A helical minibinder against the FAD assembly factor SdhE

The binder covers a mostly helical surface of SdhE, an FAD assembly factor from Gammaproteobacteria. Leucines, valines and two adjacent methionines make much of this patch hydrophobic, with glutamates, a histidine, a serine and exposed backbone supplying polar groups among them.

The target sequence is: MTDSTPASERQRLAWQCRRGLLELDHLFSRFLELGYDDLDAAGRVAFQRLLGEQDQVLNDWFMMGVEAPDTEIAALVERILAVVSVQRD

The starting binder, 91 residues long, is: SFLARVIIIWDVFETRVAYQERELRRHGLGVAEITRLRDELARPYDRLMRQVAGGRPITREQLHAFNRSFRRIADRAQAIFREKMRAALGQ

Modelled complex:
Amino acid sequence: MTDSTPASERQRLAWQCRRGLLELDHLFSRFLELGYDDLDAAGRVAFQRLLGEQDQVLNDWFMMGVEAPDTEIAALVERILAVVSVQRD
Amino acid sequence: SFLARVIIIWDVFETRVAYQERELRRHGLGVAEITRLRDELARPYDRLMRQVAGGRPITREQLHAFNRSFRRIADRAQAIFREKMRAALGQ
């Protein structure tokens, strides 16, 4: 079992995903639903680091096309965008 | 990619205006202003999608322009929605 308290972790992540900006709220809510479970352990750590950033920085990366300086974070940003922008029913 | 960002912005917008239209209709209120604003953003969105289909990627300047249009139009739609709901619920 990779998660010792899955409901607690999921609830904490859901709170961290609520940023107060509609675009980011939508993006992160969809990724938590559609792509988070497919991340390996390192990817989940990177996602938690990414959620620790200020909303303006996240808006710049996700909405305005500014590339994150950390290559792991930059790759994760593009993965999140790809997952959320291409949807399969 | 810039395409992914435009698609996500459109999805956020479309979801929000669809909710606004449903709520207005549920209260017997007209939706024409919201529908017109949806069409106003739909035109540049469709133009960018045709550009990509024709093999030309979206530029940063186009992404920023689309983002500006989205924010202006979405803010206007929200203001209309709030005013109509306030008037209907405040009586």
């Amino acid at each position: 079992m990779t998660d010792s308290t899955p409901a607690s972790e999921r609830q904490r992540l859901a709170w961290q995903c609520r940023r107060g900006l509609l675009e980011l709220d939508h993006l992160f809510s969809r990724f938590l639903e559609l792509g988070y479970d497919d991340l390996d352990a390192a990817g989940r750590v990177a996602f938690q680091r990414l959620l620790g950033e200020q909303d303006q920085v996240l808006n710049d990366w996700f909405m305005m096309g500014v590339e994150a300086p950390d290559t792991e974070i930059a790759a994760l940003v593009e993965r999140i965008l790809a997952v959320v922008s291409v949807q399969r029913d | 990619s810039f395409l992914a960002r435009v698609i996500i912005i459109w999805d956020v917008f479309e979801t929000r205006v669809a909710y606004q239209e449903r709520e207005l209709r549920r209260h017997g209120l007209g939706v024409a202003e919201i529908t017109r604003l949806r069409d106003e953003l739909a035109r540049p969105y469709d133009r960018l999608m045709r550009q990509v289909a024709g093999g030309r990627p979206i530029t940063r300047e186009q992404l920023h322009a689309f983002n500006r249009s989205f924010r202006r139009i979405a803010d206007r739609a929200q203001a209309i929605f709030r005013e109509k709901m306030r008037a209907a619920l405040g009586q």

Every structure and effect described here comes from a computational prediction, and none has been measured.

In the starting model, the binder's first helix lays Ile8 against target Leu27, Leu81, Val84 and Ser85. Binder Arg5 forms a salt bridge with target Glu78 and hydrogen bonds to the backbone of target Trp61 and Phe62. From the binder's third helix, Arg60, Leu63, His64 and Asn67 gather around target Met64. Each mutant is made from the best design so far, initially this one, and judged against it.

The first mutant is F2D+L63K, and my guess from the model is that it weakens binding greatly. Binder Phe2, in the first helix, only grazes target Gly65, while Leu63 rests against target Met64. The mutant cannot be placed reliably, so there are no new contacts to read. A charge beside the methionine is a plausible cost, though either change could be responsible.

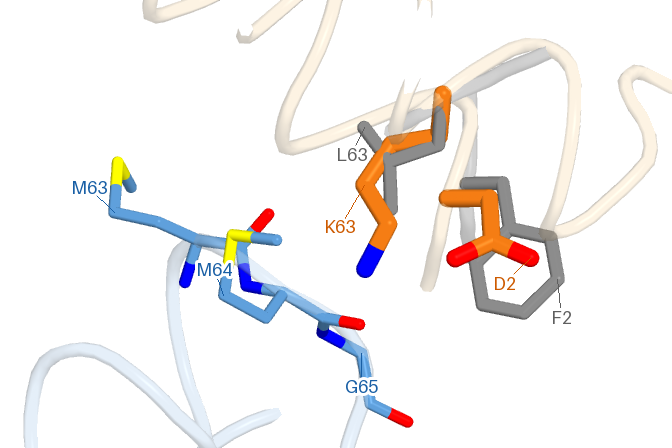
F2D+L63K laid onto the earlier pose, with old side chains in gray, new ones in orange, and target Met63, Met64 and Gly65 in blue. Here and below, any dashes link polar atoms that lie close in one sampled model; some don't hold up in repeat predictions, and the text doesn't count them.

For R5L+D11P, the predicted call is far worse, again without a dependable pose. Leucine cannot reproduce the salt bridge or hydrogen bonds of binder Arg5. Proline removes the side chain with which binder Asp11 bonds to target His26, and it probably disrupts the middle of the first helix as well.

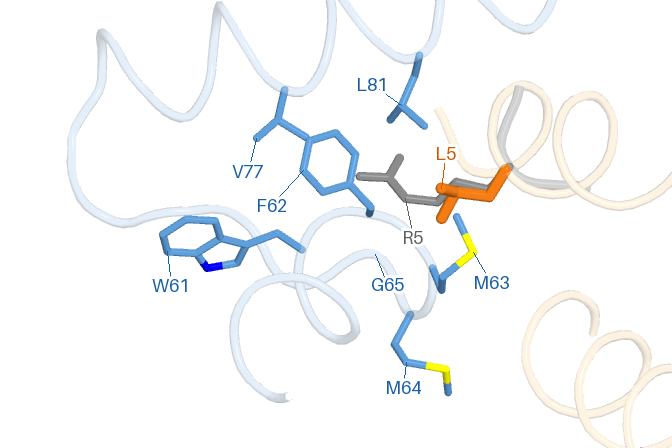
R5L laid onto the earlier pose, near target Trp61 through Gly65, Val77 and Leu81.

On A4S+H64R, the computed verdict is detrimental. Binder Ser4 keeps the alanine's contact with target Leu81 and adds a hydrogen bond to target Ser85. Binder Arg64, however, only brushes target Met64 and Val66, and the bonds from binder positions 60 and 64 to the Met64 backbone both disappear. I suspect those losses outweigh the new bond.

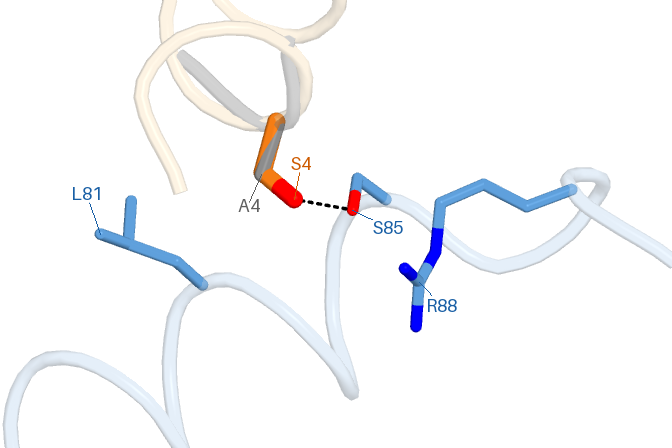
A4S beside target Leu81, Ser85 and Arg88.

M85I leaves predicted affinity about as it is. Neither side chain at this position, late in the binder's third helix, holds a contact with SdhE. A salt bridge appears elsewhere, between binder Arg71 and target Glu23, without evident benefit, and the starting design stays.

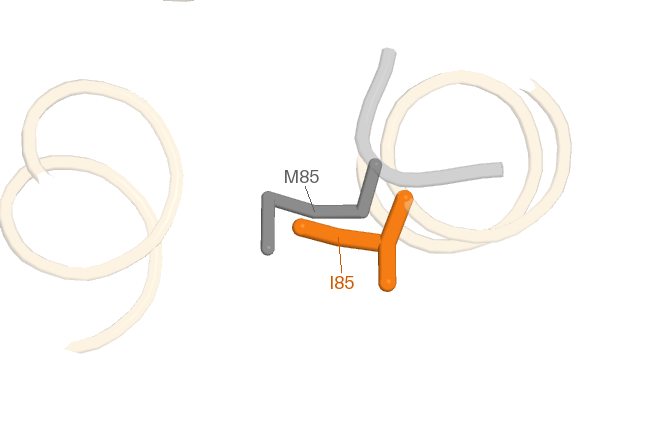
M85I, with no target residue close enough to draw.

I9L makes a better binder in the model. Isoleucine at this first-helix position scarcely reaches target Met63, whereas leucine settles against it. Moving the branch one carbon outward seems to fit the methionine better, and leucine also favors a helix. Although binder Phe70 loses its packing with target Glu23, I9L is carried forward.

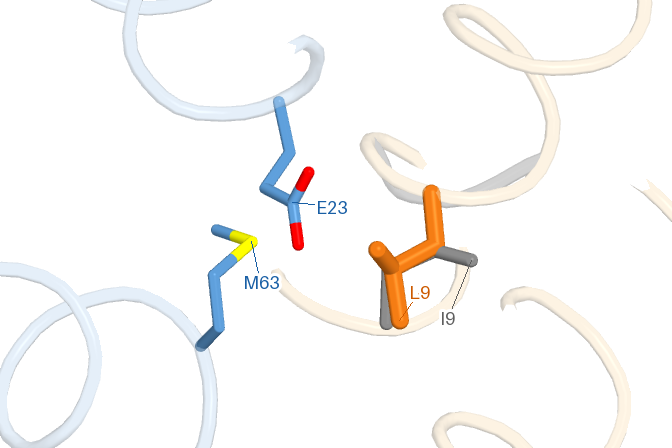
I9L beside target Glu23 and Met63.

Compared with the best design so far, A4P+N67Y shows a gain in predicted affinity. Binder Asn67 touches only target Met64, while tyrosine spans target Glu23, Met63 and Met64 and hydrogen bonds to the glutamate. A ring tipped with a hydroxyl plausibly suits this mixed surface, though the pair shares the credit. Binder Pro4 keeps contact with target Leu81 and sits near the start of the helix, where proline is more easily tolerated. Binder Phe2 now meets target Gly65, and binder Ser1 loses its backbone bond to target Glu78. Both changes are kept.

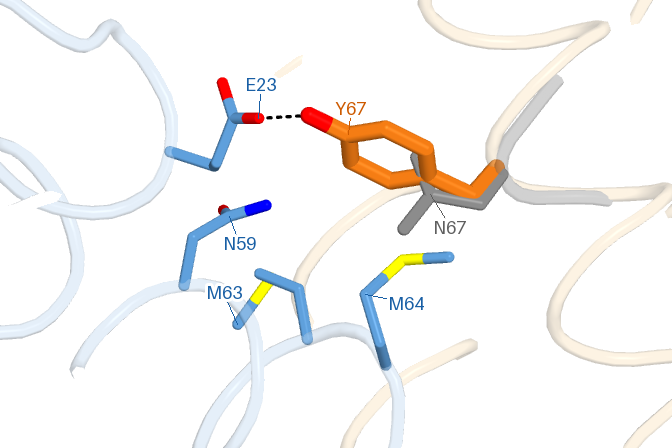
N67Y among target Glu23, Asn59, Met63 and Met64.

I expect from the model that I7Q+I8L weakens binding. Binder Gln7 retains little of the isoleucine's contact with target Ser85. Binder Leu8 keeps target Leu27 and gains Met63, but lets go of Leu81, Val84 and Ser85. Binder Pro4 also leaves Leu81, so the first helix appears to lose its hold on that target helix, even as binder Phe70 regains target Glu23.

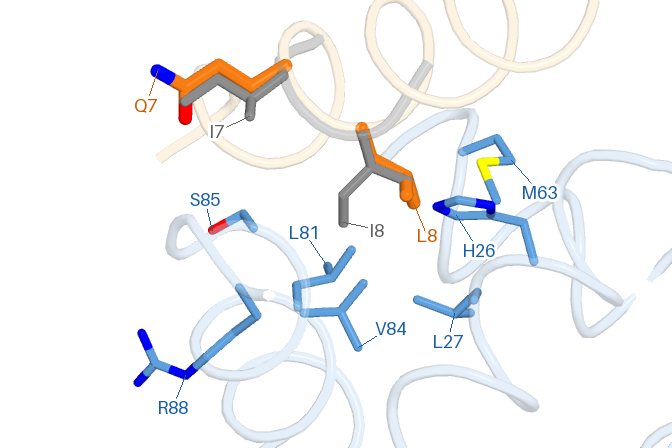
I7Q+I8L with target Leu27, Met63, Leu81, Val84 and Ser85.

For A32E+R82E, the computed call is no real difference. These positions, in the binder's second and third helices, make no lasting contact with SdhE before or after, which probably explains why the added negative charge is tolerated. Binder Phe2 slips off target Gly65 at no apparent cost. Neither change is kept.

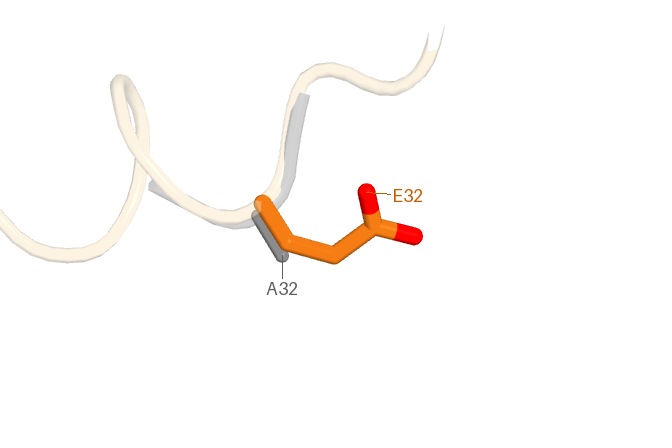
A32E, with no target residue near enough to show.

The model's verdict on R60L+R71K is inconsequential. Binder Lys71, in the third helix, preserves the arginine's salt bridge with target Glu23. Binder Leu60 gives up the hydrogen bonds to the backbone of target Met64 and Gly65 and only skims those residues. Those bonds may therefore matter less than they appear to, unless the lysine compensates. The pair is set aside.

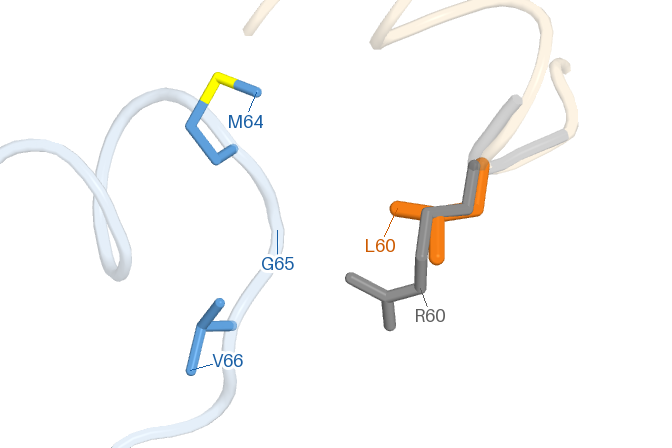
R60L beside target Met64, Gly65 and Val66.

P4Y weakens predicted affinity for the target. Binder Pro4 touches target Leu81 alone, while tyrosine also reaches Ala82 and Ser85. Binder Ser1 and Phe70 regain target Glu78 and Glu23, respectively, and binder Phe2 leaves target Gly65. These contacts do not explain the loss, but they show that covering more surface need not help.

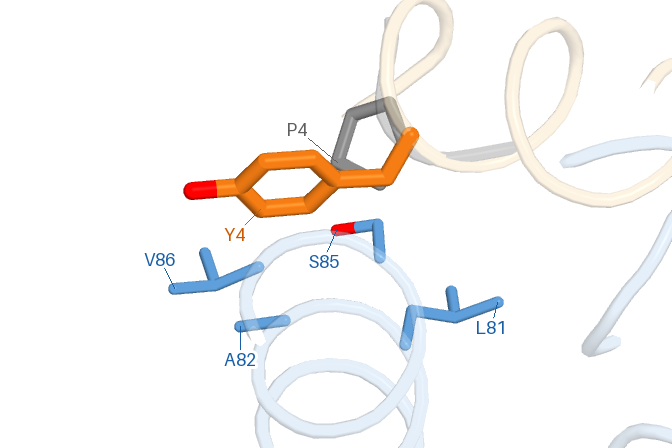
P4Y against target Leu81, Ala82, Ser85 and Val86.

F70Y+R71K is predicted to make a better binder. Binder Phe70, in the third helix, lies at the edge of contact with target Leu22 and Glu23. Tyrosine leans on the glutamate and hydrogen bonds to it, while binder Lys71 maintains the salt bridge. In exchange, binder Tyr67 loses its own bond to Glu23, and binder Val12 draws away from Leu22 and Glu23. The new hydroxyl may contribute, but it is not tested alone. Both changes go forward.

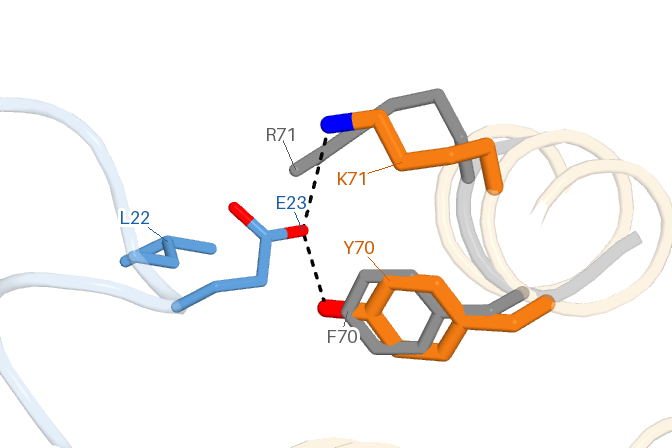
F70Y+R71K beside target Leu22 and Glu23.

Against the best design so far, D11N+Y67Q shows a large loss of predicted affinity. Binder Asn11 loses the aspartate's hydrogen bond to target His26 and finds no other stable partner. Binder Gln67 still touches target Met64 but no longer covers Met63. Both contacting helices give something up, which may account for the size of the drop.

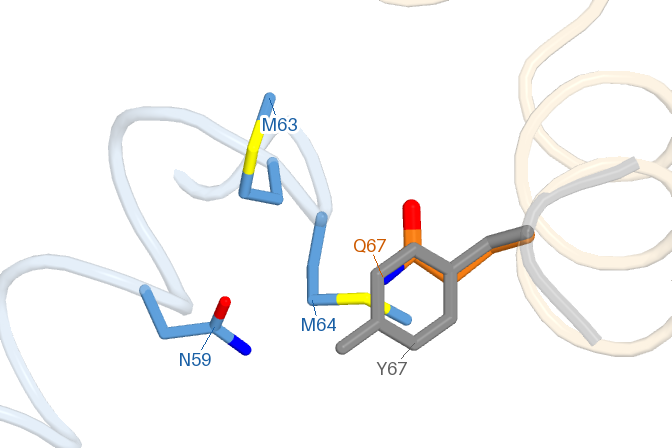
Y67Q near target Asn59, Met63 and Met64.

My reading of the prediction is that P4R+R16E weakens binding. Binder Arg4 spreads across target Leu81, Ala82 and Ser85, much as tyrosine does. Farther along the first helix, Glu16 keeps the arginine's contact with target Leu22, and binder Ser1 and Val12 recover earlier contacts. None of this accounts for the loss, although it fits a dislike of bulk at position 4. The charge reversal could also contribute.

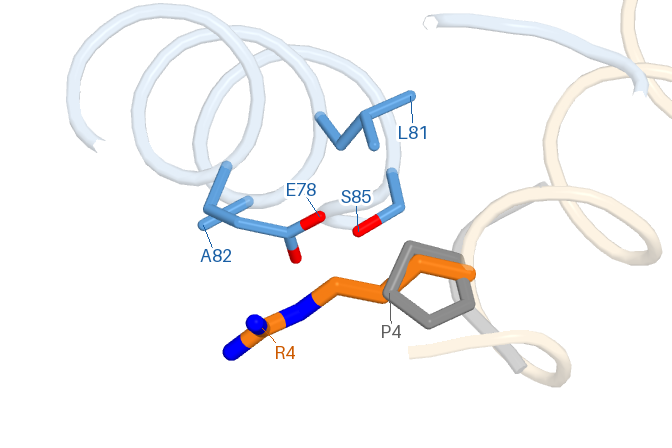
P4R with target Glu78, Leu81, Ala82 and Ser85.

For V12A+Y70F, the predicted call is better. Binder Val12 touches only target His26 at this stage, yet the smaller alanine reaches Leu22 as well. The restored binder Phe70 gives up a hydrogen bond but lies against both target Leu22 and Glu23. Binder Leu9 and Tyr67 also close onto Glu23, and Tyr67 regains its hydrogen bond there. Trimming position 12 may let the helices seat more snugly, though the two effects cannot be separated. Both changes are kept.

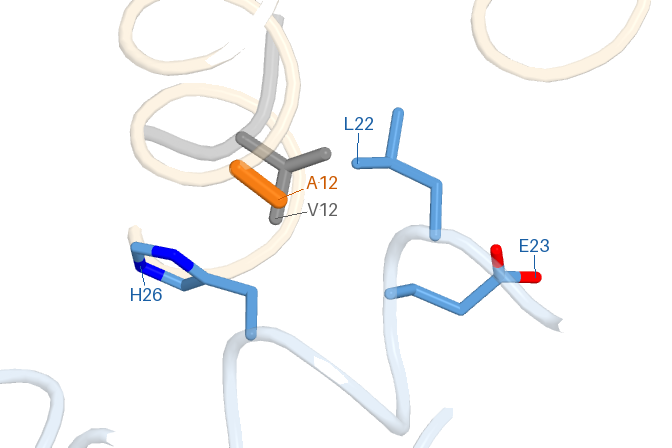
V12A facing target Leu22, Glu23 and His26.

On I7H+I8V, the computed verdict is inconsequential. Binder His7 makes only glancing contact with target Ser85, where isoleucine rests against it. Binder Val8 loses target Leu81 but holds Leu27, Val84 and Ser85. Valine shares isoleucine's branching next to the backbone, which may be why it preserves more of this footprint than leucine does. The best design so far stands.

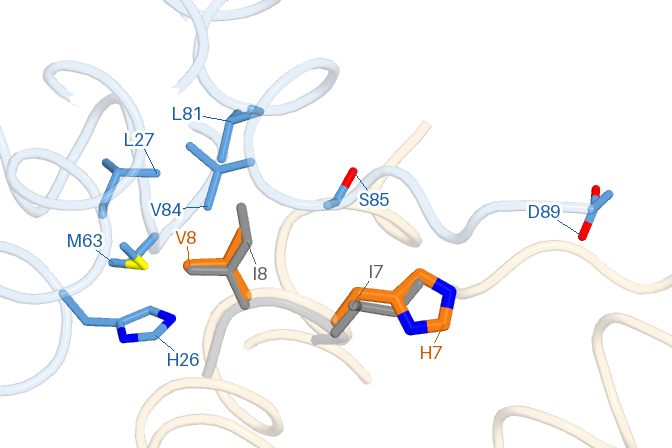
I7H+I8V with target Leu27, Leu81, Val84 and Ser85.

R5F+W10D sharply weakens predicted affinity. The binder adopts a different pose, with Phe5 against target His26, Leu27, Met63 and Val84, and the arginine's links to target Glu78, Trp61 and Phe62 are gone. Binder position 10 has no persistent target contact either way, but aspartate there could destabilize the first helix. Arg5 may help set the binder's orientation, although neither mutant that removes it does so alone.

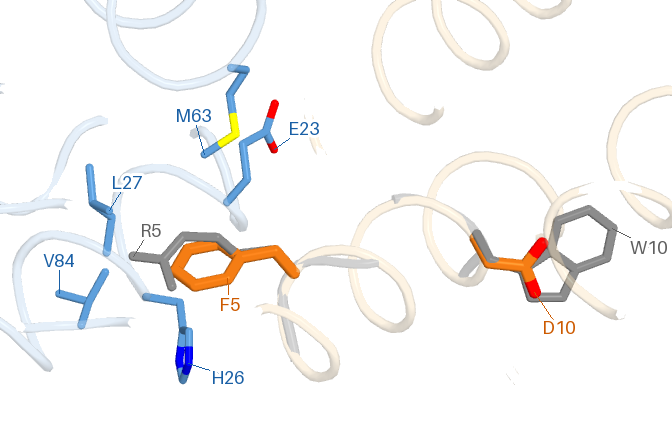
R5F+W10D with the old binder laid onto the new pose, near target Glu23, His26, Leu27, Met63 and Val84.

D11M+L63Y makes a worse binder in the model. Binder Met11 lies against target His26, as Asp11 now does. Binder Tyr63 trades the leucine's contact with target Met64 for contact with target Met63, including a hydrogen bond to its backbone. Meanwhile, binder Arg5 loses its bond to target Trp61 and its packing against Phe62 and Gly65. I suspect the larger ring disturbs the arginine's site.

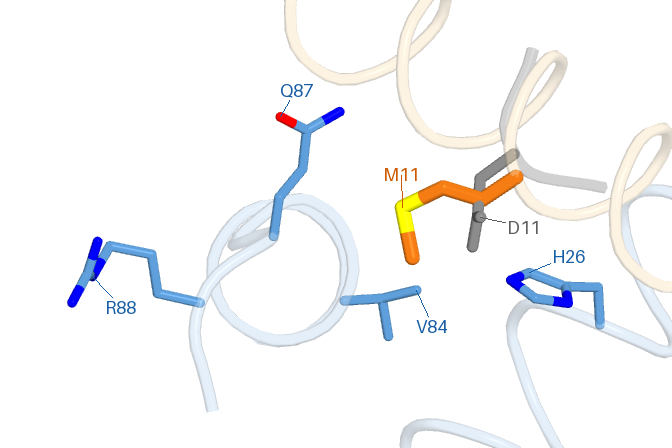
D11M near target His26, Val84, Gln87 and Arg88.

Relative to the best design so far, I8V+R56P shows essentially no change in predicted affinity. Binder Val8 again gives up target Leu81 while retaining Leu27, Val84 and Ser85, suggesting that isoleucine's extra carbon is dispensable. Binder position 56 lies in a loop and engages the target with neither side chain. The pair is not kept.

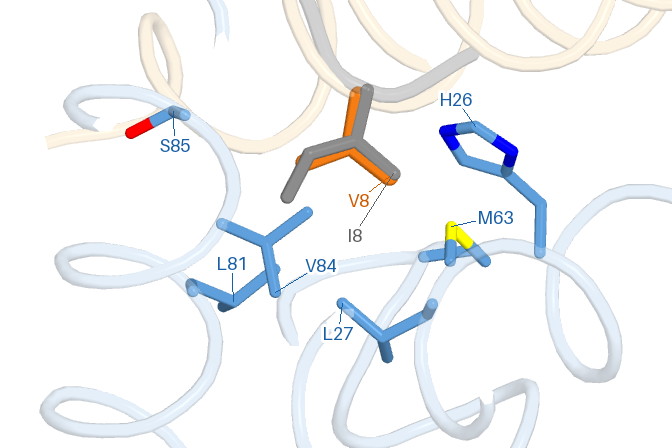
I8V among target Leu27, Leu81, Val84 and Ser85.

My guess from the model is that H64R+F70Y weakens binding. Binder Tyr70 keeps the ring's contacts with target Leu22 and Glu23 and adds hydrogen bonds to the glutamate's side chain and backbone. Binder Arg64 loses both the packing and the backbone bond that histidine makes with target Met64. As with the earlier H64R mutant, new bonds elsewhere do not seem to repay that loss.

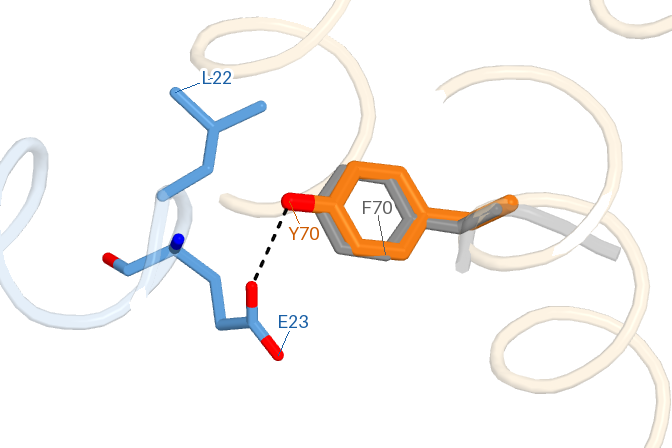
F70Y beside target Leu22 and Glu23.

The best design overall is the one reached with V12A+Y70F, and it is predicted to bind far better than the start. It carries A4P+I9L+V12A+N67Y+R71K, with position 70 back at its original phenylalanine.

Its sequence is: SFLPRVIILWDAFETRVAYQERELRRHGLGVAEITRLRDELARPYDRLMRQVAGGRPITREQLHAFYRSFKRIADRAQAIFREKMRAALGQ

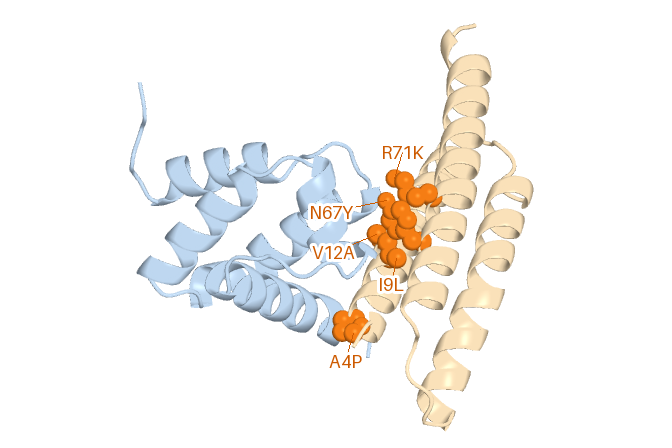
The whole final complex, with the target in pale blue, the binder in pale orange and the side chains that differ from the start as orange spheres.

The predictions favor a binder that covers SdhE's hydrophobic patch with two helices while satisfying the polar groups around it. On the first helix, they favor Arg5 to link target Glu78 with the backbone of Trp61 and Phe62, isoleucine or valine at position 8 against target Leu27 and Val84, and Leu9 against target Met63. That leucine is the only gain isolated by a single change. Compact residues appear to suit binder positions 4 and 12, with Asp11 kept beside target His26 and Arg16 beside target Leu22.

On the binder's third helix, the predictions favor Leu63 and His64 around target Met64, and Tyr67 across both target methionines, where it finally bonds to target Glu23 and Asn59. An aromatic ring at binder position 70 and a positive charge at 71 complete the site around Glu23. Binder Ile7 and Arg60 look more negotiable. The predictions disfavor bulk at position 4 and, on the evidence of paired changes, hydrophobic replacements for Arg5, leucine at 8, proline within the first helix, lysine or tyrosine at 63, arginine at 64 and loss of the ring at 67.